# A minibinder against reactive intermediate/imine deaminase

The target was reactive intermediate/imine deaminase from Lactobacillaceae.

Target sequence, possibly a single domain: MKKEIISTQNAPAAVGPYSQAVKLGNFLFCSGQVGIDPQNEKLVSGGIIAETKQIFKNIKSILIASGFITEEITKVNIYMTDIKAFQSVNEIYSLFFKNIDKLPVRSTVEISALPLGASIEIEITAIKCDNKD

Starting binder sequence: SNPTRAEIEETKSIIRANLAILKWMRESGEEVDPDDFEYARGRAEGAIAQLASYGFGRDAAAYQAQLDRILQ

Predicted structure:
């Protein structure tokens, strides 16, 4: 399998020794996303709701750039600095997946800190597979 | 049987989350997909109705008033 580096200007640039995503055959491995606006490279204002909305925009942009679709998201990891905010995140998550029949597996944990003082980071893995029932 | 304290708090948390999301949608200046707005609205309205069914009609009415102000 050939390793393909995914890069798009419609998601936050990789500003260190990592890629936005790596495609390997039918697999897409994505770096974790924080609520950074790719236009100005700053954390969006408005707290965890705004950050989570921006994360999903960034994820969508990476999926498009890699030739994947939301239905192909297979695993989601959520990292939060305050787990008490989970219900707000979960409602935005439900909104993002509102039309998806086969939902990804998911883990959510509380962690001490995130870059730029972010409240949340979301990491996805996507896999192309048969759409048979 | 009667709802647990945890079920009541979960219902209130769903209401507050969707009210905050709807408020963000109205105030952010971002173009919002009407289907997304209606989804969050439906989640809030459903949870408000559930809270009223638990016997918390006064709390539900207060949340409904907040929703009505956002929808104006």
């Amino acid at each position: 399998m050939k390793k393909e580096i995914i890069s798009t200007q419609n998601a936050p640039a990789a500003v260190g020794p990592y890629s936005q995503a790596v495609k390997l055959g039918n697999f897409l491995f994505c770096s974790g996303q924080v609520g950074i606006d790719p236009q100005n490279e700053k954390l969006v204002s408005g707290g965890i709701i705004a950050e989570t909305k921006q994360i999903f925009k960034n994820i969508k942009s990476i999926l498009i750039a890699s030739g994947f679709i939301t239905e192909e998201i297979t695993k989601v990891n959520i990292y939060m600095t305050d787990i008490k905010a989970f219900q707000s995140v979960n409602e935005i998550y439900s909104l993002f997946f509102k039309n998806i029949d086969k939902l990804p597996v998911r883990s959510t944990v509380e962690i001490s800190a995130l870059p730029l003082g972010a409240s949340i980071e979301i990491e996805i893995t996507a896999i192309k597979c048969d759409n048979k029932d | 049987s009667n709802p647990t304290r945890a079920e009541i708090e979960e219902t209130k948390s769903i209401i507050r989350a969707n009210l905050a999301i709807l408020k963000w949608m109205r105030e952010s200046g971002e173009e919002v997909d009407p289907d997304d707005f209606e989804y969050a609205r439906g989640r809030a309205e459903g949870a408000i109705a559930q809270l009223a069914s638990y016997g918390f009609g006064r709390d539900a009415a207060a949340y409904q008033a907040q929703l009505d102000r956002i929808l104006q």

All structures and effects on binding were computed rather than measured, and each outcome reflects how a predicted interface was judged.

## Design 1: A17D/Y39E

A17D/Y39E placed an acid on each of the binder's first two helices. In the starting design, A17 lay against target S88 and E91, and Y39 against target S94, L95 and K98. The result was a far poorer predicted binder, and the starting design remained the current lead. No reliable complex emerged. Repulsion between D17 and target E91, or loss of the tyrosine ring, could have been responsible.

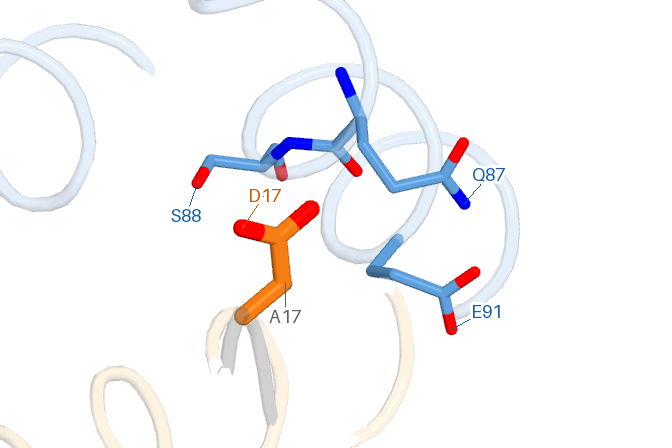
A17D laid onto the earlier pose, with the old side chain gray, the new one orange, and target Q87, S88 and E91 blue. Only one of the repeated predictions is pictured each time, with dashes for its possible hydrogen bonds; some don't hold up in repeat predictions, and the text doesn't count them.

## Design 2: W24Y

W24Y exchanged one aromatic residue for another on helix 1, where the tryptophan rested on target I49, A50 and K53. This was a better predicted binder and became the current lead. Y24 kept the same partners, while binder Y39 gained a hydrogen bond to target S94. The smaller ring may have let the helices settle more favorably while still covering the patch.

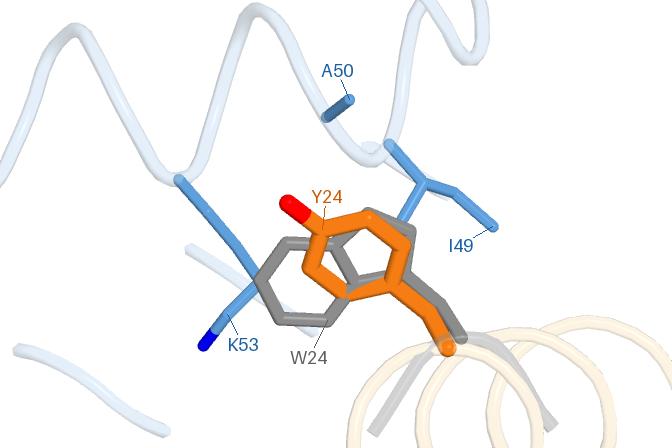
W24Y beside target I49, A50 and K53.

## Design 3: Y24R

Y24R put a flexible, positively charged side chain in place of the ring covering target I49, A50 and K53. It gave a much poorer predicted binder and was dropped. The binder could not be placed with confidence. Arginine probably suited neither the nonpolar surface of target I49 and A50 nor the like charge of K53.

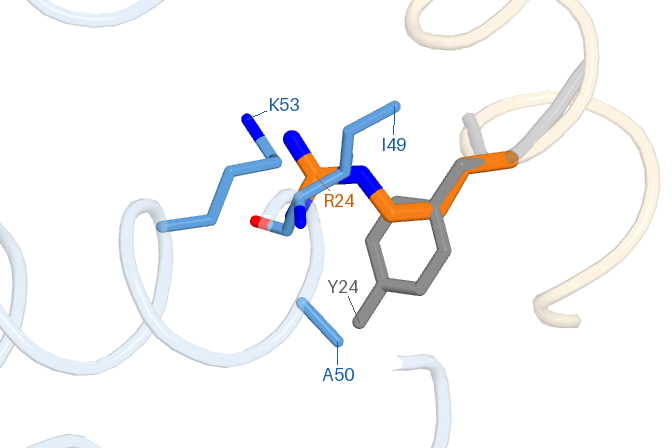
Y24R superimposed on the earlier pose, with target I49, A50 and K53.

## Design 4: I14L/E30Q

I14L/E30Q altered a helix 1 isoleucine that touched target Q87 and E91, and a loop glutamate that formed a salt bridge with target K57. The pair made a poorer predicted binder and was not kept. L14 retained only target E91, and the neutral Q30 merely grazed K57. Binder S13 also lost target Q87, A17 lost E91, and Y39 lost its hydrogen bond to S94. Either the shifted branch point or the missing charge could have contributed.

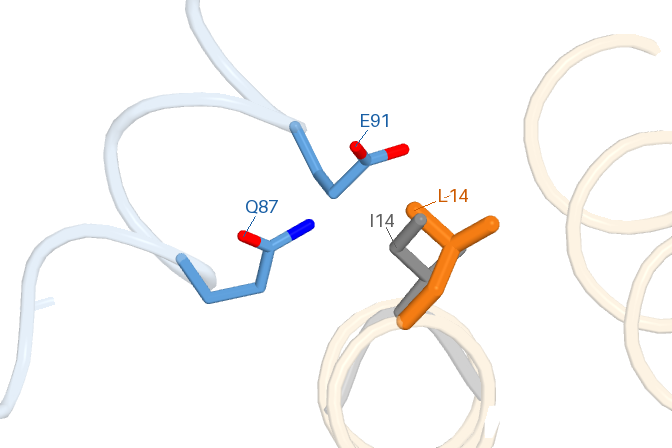
I14L with target Q87 and E91.

## Design 5: Y39E

Y39E, now made alone, replaced the helix 2 tyrosine that hydrogen-bonded to target S94 and lay across S94, L95 and K98. This design was a far poorer predicted binder than the current lead. E39 touched only target L95, and binder A17 lost target E91. A new salt bridge from binder D33 to target K98 did not compensate. Glutamate likely lacked the broad face needed to cover a leucine and the aliphatic stem of a lysine.

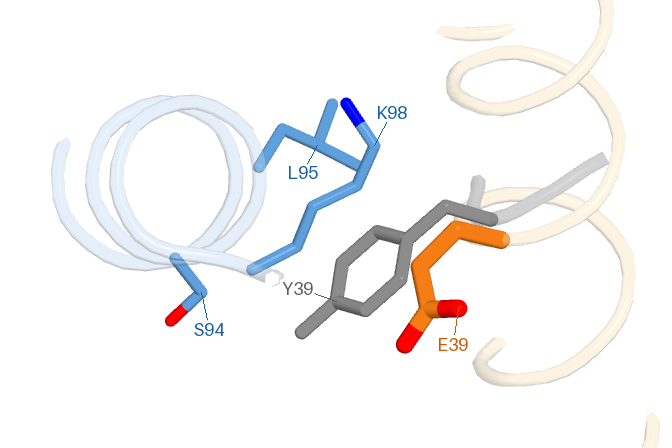
Y39E with target S94, L95 and K98.

## Design 6: D36W/Y39T

D36W/Y39T changed successive turns of helix 2. D36 had touched target L95 and paired with the charge of K98, while Y39 had covered both residues and bonded to S94. A much poorer predicted binder resulted, and neither edit was retained. With no dependable model of the complex, the cause was uncertain, although the edits removed both a salt-bridging acid and an aromatic ring from the same patch.

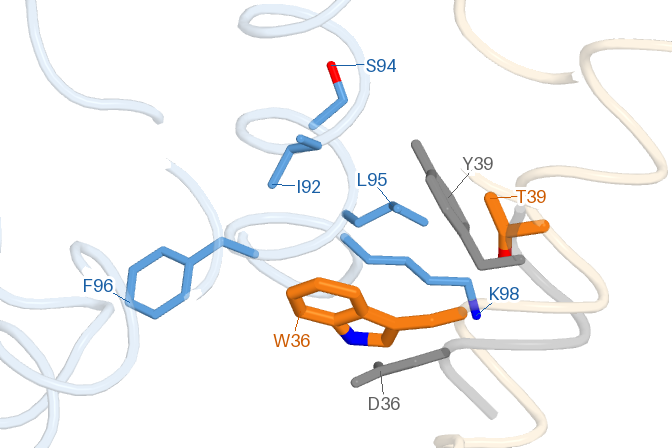
D36W and Y39T near target I92, S94, L95, F96 and K98.

## Design 7: E30I

E30I substituted a branched hydrocarbon for the loop glutamate paired with target K57. Compared with the current lead, it was a far poorer predicted binder. I30 found no lasting partner, binder I14 lost target Q87, and the hydrogen bond from binder Y39 to target S94 disappeared. This single edit suggested that the loop's salt bridge helped hold the wider interface in position.

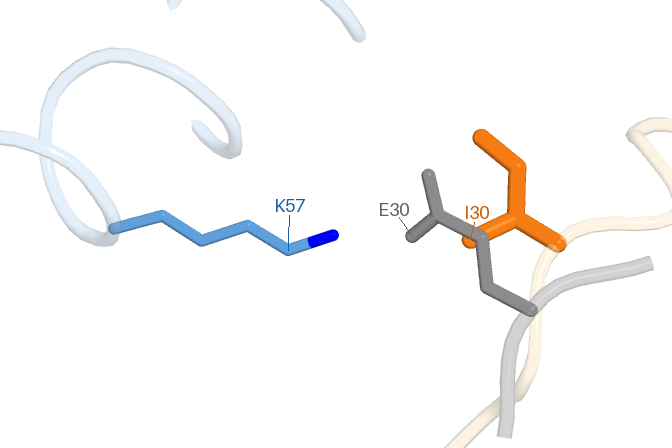
E30I and target K57.

## Design 8: M25F/D36W

M25F/D36W introduced two aromatic residues. M25, on helix 1, had only brushed target K53 and L95, whereas D36 had touched L95 and formed a salt bridge with K98. The design was a much poorer predicted binder and was set aside. F25 made no consistent contact, and W36 lay against target K53, I92 and L95. The salt bridge was gone, as were the contacts of binder S13, A17 and Y24 with target Q87, E91 and K53, respectively. The added bulk may have displaced helix 1.

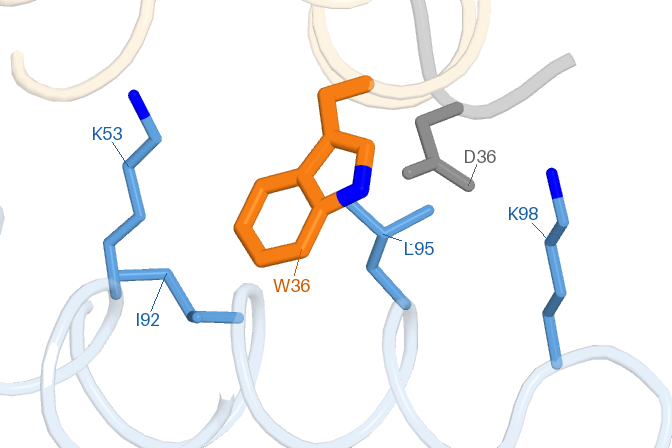
D36W among target K53, I92, L95 and K98.

## Design 9: I21L/Y24V

I21L/Y24V reshaped the nonpolar face of helix 1, where I21 met target I49, E91 and I92, and Y24 met I49, A50 and K53. It was a poorer predicted binder, so the current lead stood. L21 only skimmed target I49, K53, I92 and L95, and V24 reached K53 alone. Binder Y39 also lost its hydrogen bond. Looser packing around target I49 was a plausible cause, though the two edits could not be separated.

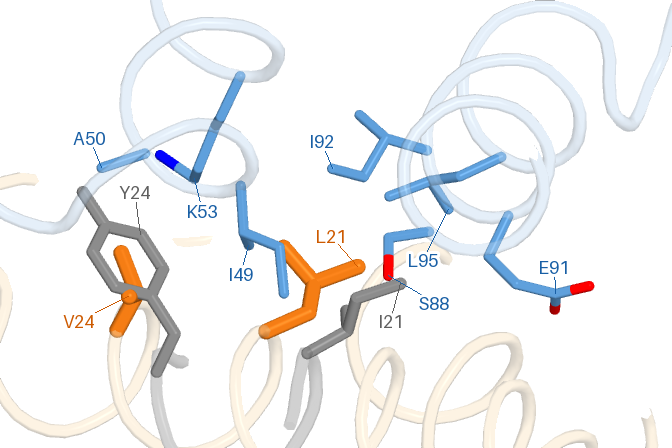
I21L and Y24V facing target I49, A50, K53, S88, E91, I92 and L95.

## Design 10: A17T

A17T enlarged the helix 1 alanine that sat against target Q87, S88 and E91 in the current lead. The edit produced a far poorer predicted binder and was discarded. T17 touched target S88 and E91 and gained a hydrogen bond to S88. However, binder S13 and I14 both lost target Q87, and binder N18 lost its packing against E91. The branched side chain probably acted as a wedge where alanine had allowed a close approach.

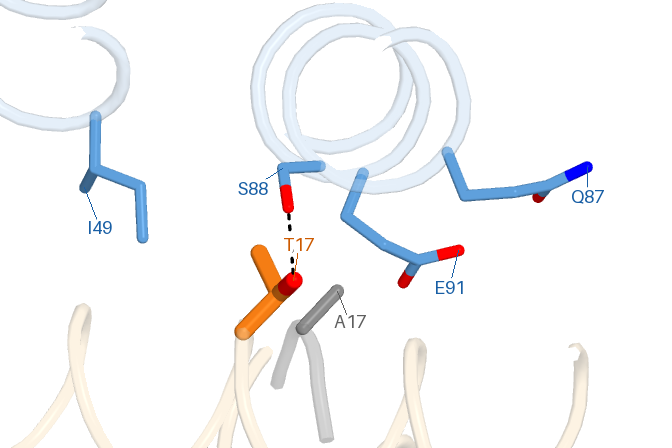
A17T with target I49, Q87, S88 and E91.

## Design 11: E10Q/A40V

E10Q/A40V changed two residues that had no consistent contact with the target, E10 on helix 1 and A40 on helix 2. Together they made a better predicted binder, which became the current lead and also carried W24Y. Q10 hydrogen-bonded to target Q87, and V40 reached target L95. An amide can both donate and accept hydrogen bonds, and valine offers more nonpolar surface than alanine, so either edit or both may have helped.

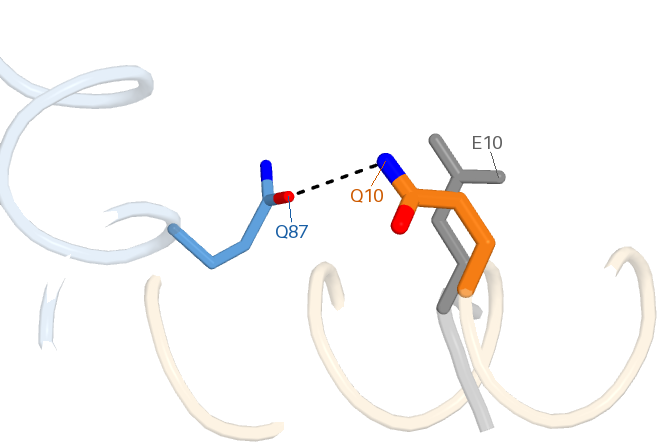
E10Q beside target Q87.

## Design 12: Y24S

Y24S left a short polar side chain where the ring had covered target I49, A50 and K53. This was a poorer predicted binder than the new current lead. S24 hydrogen-bonded to target K53, but the ring's packing vanished, binder I21 lost target I49, and binder Y39 lost its bond to S94. The new hydrogen bond apparently could not repay the loss of nonpolar contact.

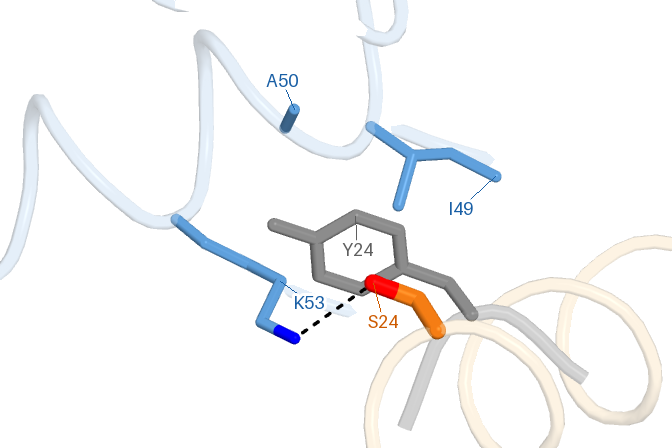
Y24S with target I49, A50 and K53.

## Design 13: Y24M/D35Q

Y24M/D35Q replaced the same ring with methionine and neutralized a helix 2 aspartate that scarcely reached target K98. The combination was a poorer predicted binder and was not carried forward. M24 kept target I49 and A50 but not K53, and Q35 only grazed target K98 and N99. Binder A17 lost target Q87, I21 lost I49, and Y39 lost its bond to S94. A flexible chain may have supported this patch less well than a ring, although D35Q could have shared the blame.

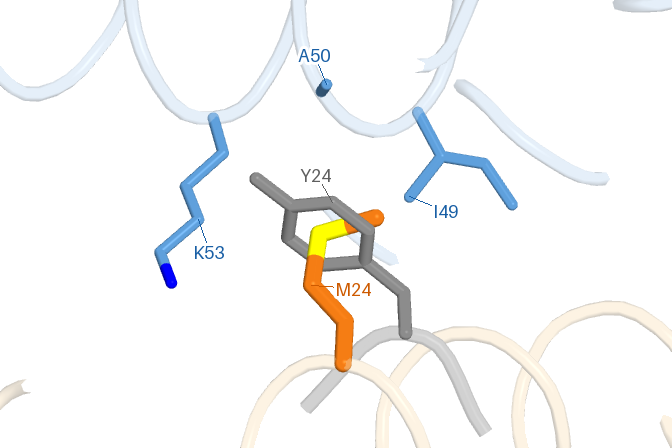
Y24M near target I49, A50 and K53.

## Design 14: N18Y

N18Y put a large ring in place of the helix 1 asparagine that touched and hydrogen-bonded to target E91. The outcome was a far poorer predicted binder, and asparagine stayed. Y18 preserved both interactions, and the only loss was between binder S13 and target Q87. Crowding was possible, but the contacts did not explain so large a decline.

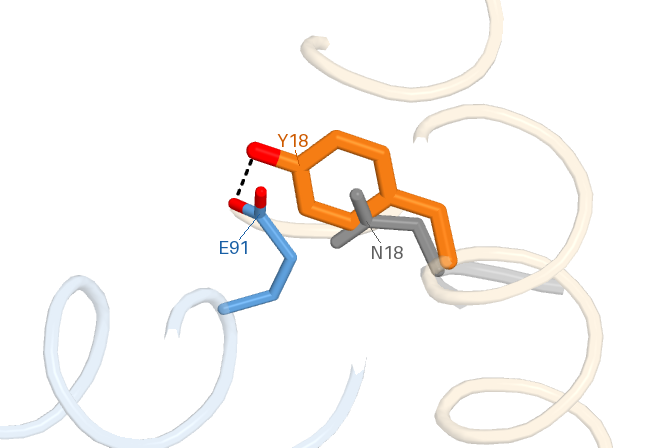
N18Y and target E91.

## Design 15: A20V

A20V added bulk to a helix 1 alanine lying just within reach of target I49. It gave a poorer predicted binder than the current lead. V20 made fuller contact with target I49 and nothing else was lost, so the contacts offered no clear reason for the result.

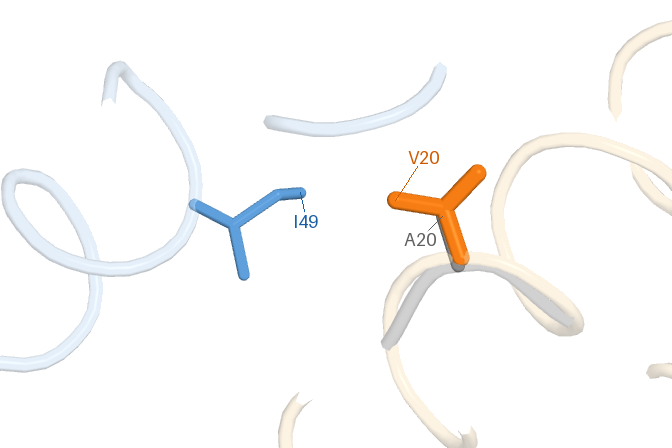
A20V beside target I49.

## Design 16: I21F

I21F introduced an aromatic ring where the helix 1 isoleucine fitted against target I49, E91 and I92. The design was a poorer predicted binder, and isoleucine was retained. F21 kept target I49 and I92 and added K53 and L95, but left E91. Since the earlier design containing L21 had also lost that contact, shape may have mattered here beyond hydrophobicity alone.

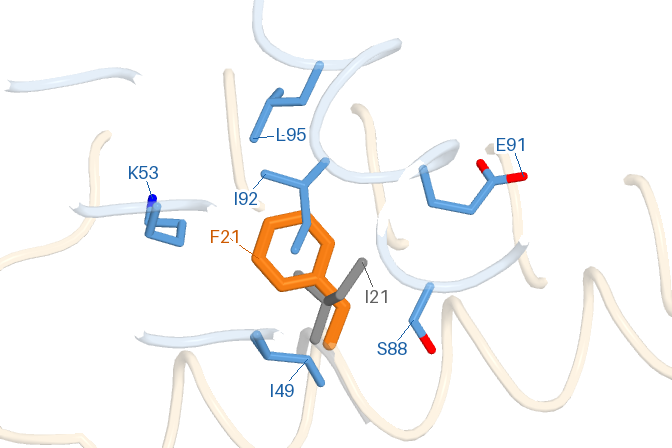
I21F among target I49, K53, S88, E91, I92 and L95.

## Design 17: I14Y

I14Y enlarged the helix 1 residue that rested on target Q87 in the current lead. A much poorer predicted binder followed, and the edit was rejected. Y14 lay against target E91 instead, and binder R43 gained hydrogen bonds to the E91 backbone and to target S94. Meanwhile, binder S13 lost target Q87, and binder N18 and Y39 lost their hydrogen bonds to E91 and S94. The ring seemed to have rearranged the polar network unfavorably.

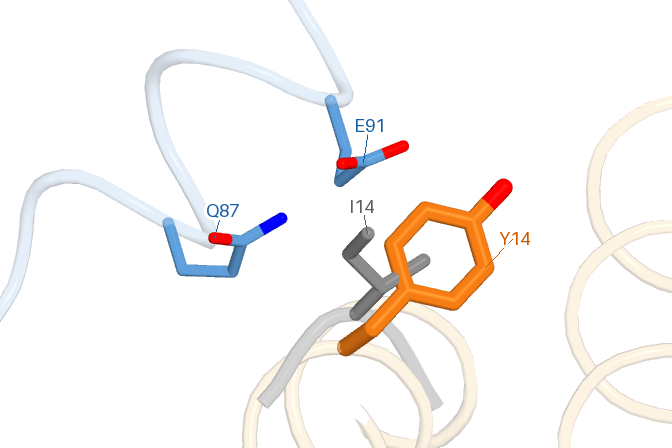
I14Y with target Q87 and E91.

## Design 18: D36L/Y39S

D36L/Y39S replaced the helix 2 aspartate paired with target K98 and the tyrosine spread over target S94, L95 and K98. This was a far poorer predicted binder than the current lead. No trustworthy binding arrangement was found. Losing both the charge and the ring probably left this patch poorly matched, in keeping with the earlier designs that altered these positions.

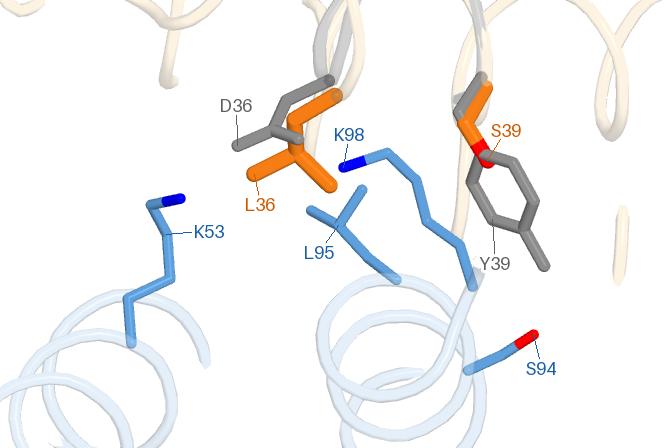
D36L and Y39S laid onto the earlier pose, with target K53, S94, L95 and K98.

## The final design: E10Q/W24Y/A40V

Design 11 was the best overall. It was a far better predicted binder than the starting design, and its interface was modelled with confidence.

Final binder sequence: SNPTRAEIEQTKSIIRANLAILKYMRESGEEVDPDDFEYVRGRAEGAIAQLASYGFGRDAAAYQAQLDRILQ

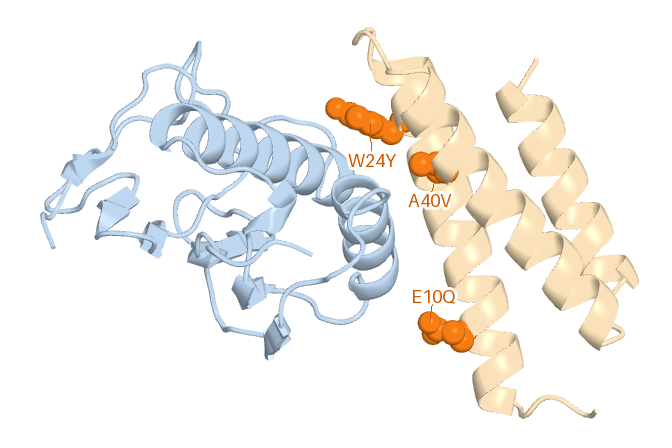
The final complex, with the target pale blue, the binder pale orange, and the side chains from E10Q/W24Y/A40V as orange spheres.

## What the predictions favored

On helix 1, the predictions favored closely fitted packing: isoleucine at binder position 21 against target I49, E91 and I92, and an aromatic ring at 24, preferably tyrosine, over target I49, A50 and K53. Near target Q87, S88 and E91, they favored keeping binder I14, a small A17 and a hydrogen-bonding N18, with binder S13 still touching Q87.

On helix 2, binder Y39 supplied a ring over target L95 and K98 and a hydrogen bond to S94, and every design that replaced it was a far poorer predicted binder. Complementary charges joined binder E30, D36 and R43 to target K57, K98 and E91, respectively, although R43 was never varied. An amide at binder position 10 and valine at 40, tested only together, added contacts with target Q87 and L95.

The changes to avoid were removing the rings at binder positions 24 and 39, placing arginine at 24, giving up the acids at 30 and 36, and adding bulk at 14, 17, 18, 20 or 21. New contacts accompanied better predicted binding only when the existing ones were preserved.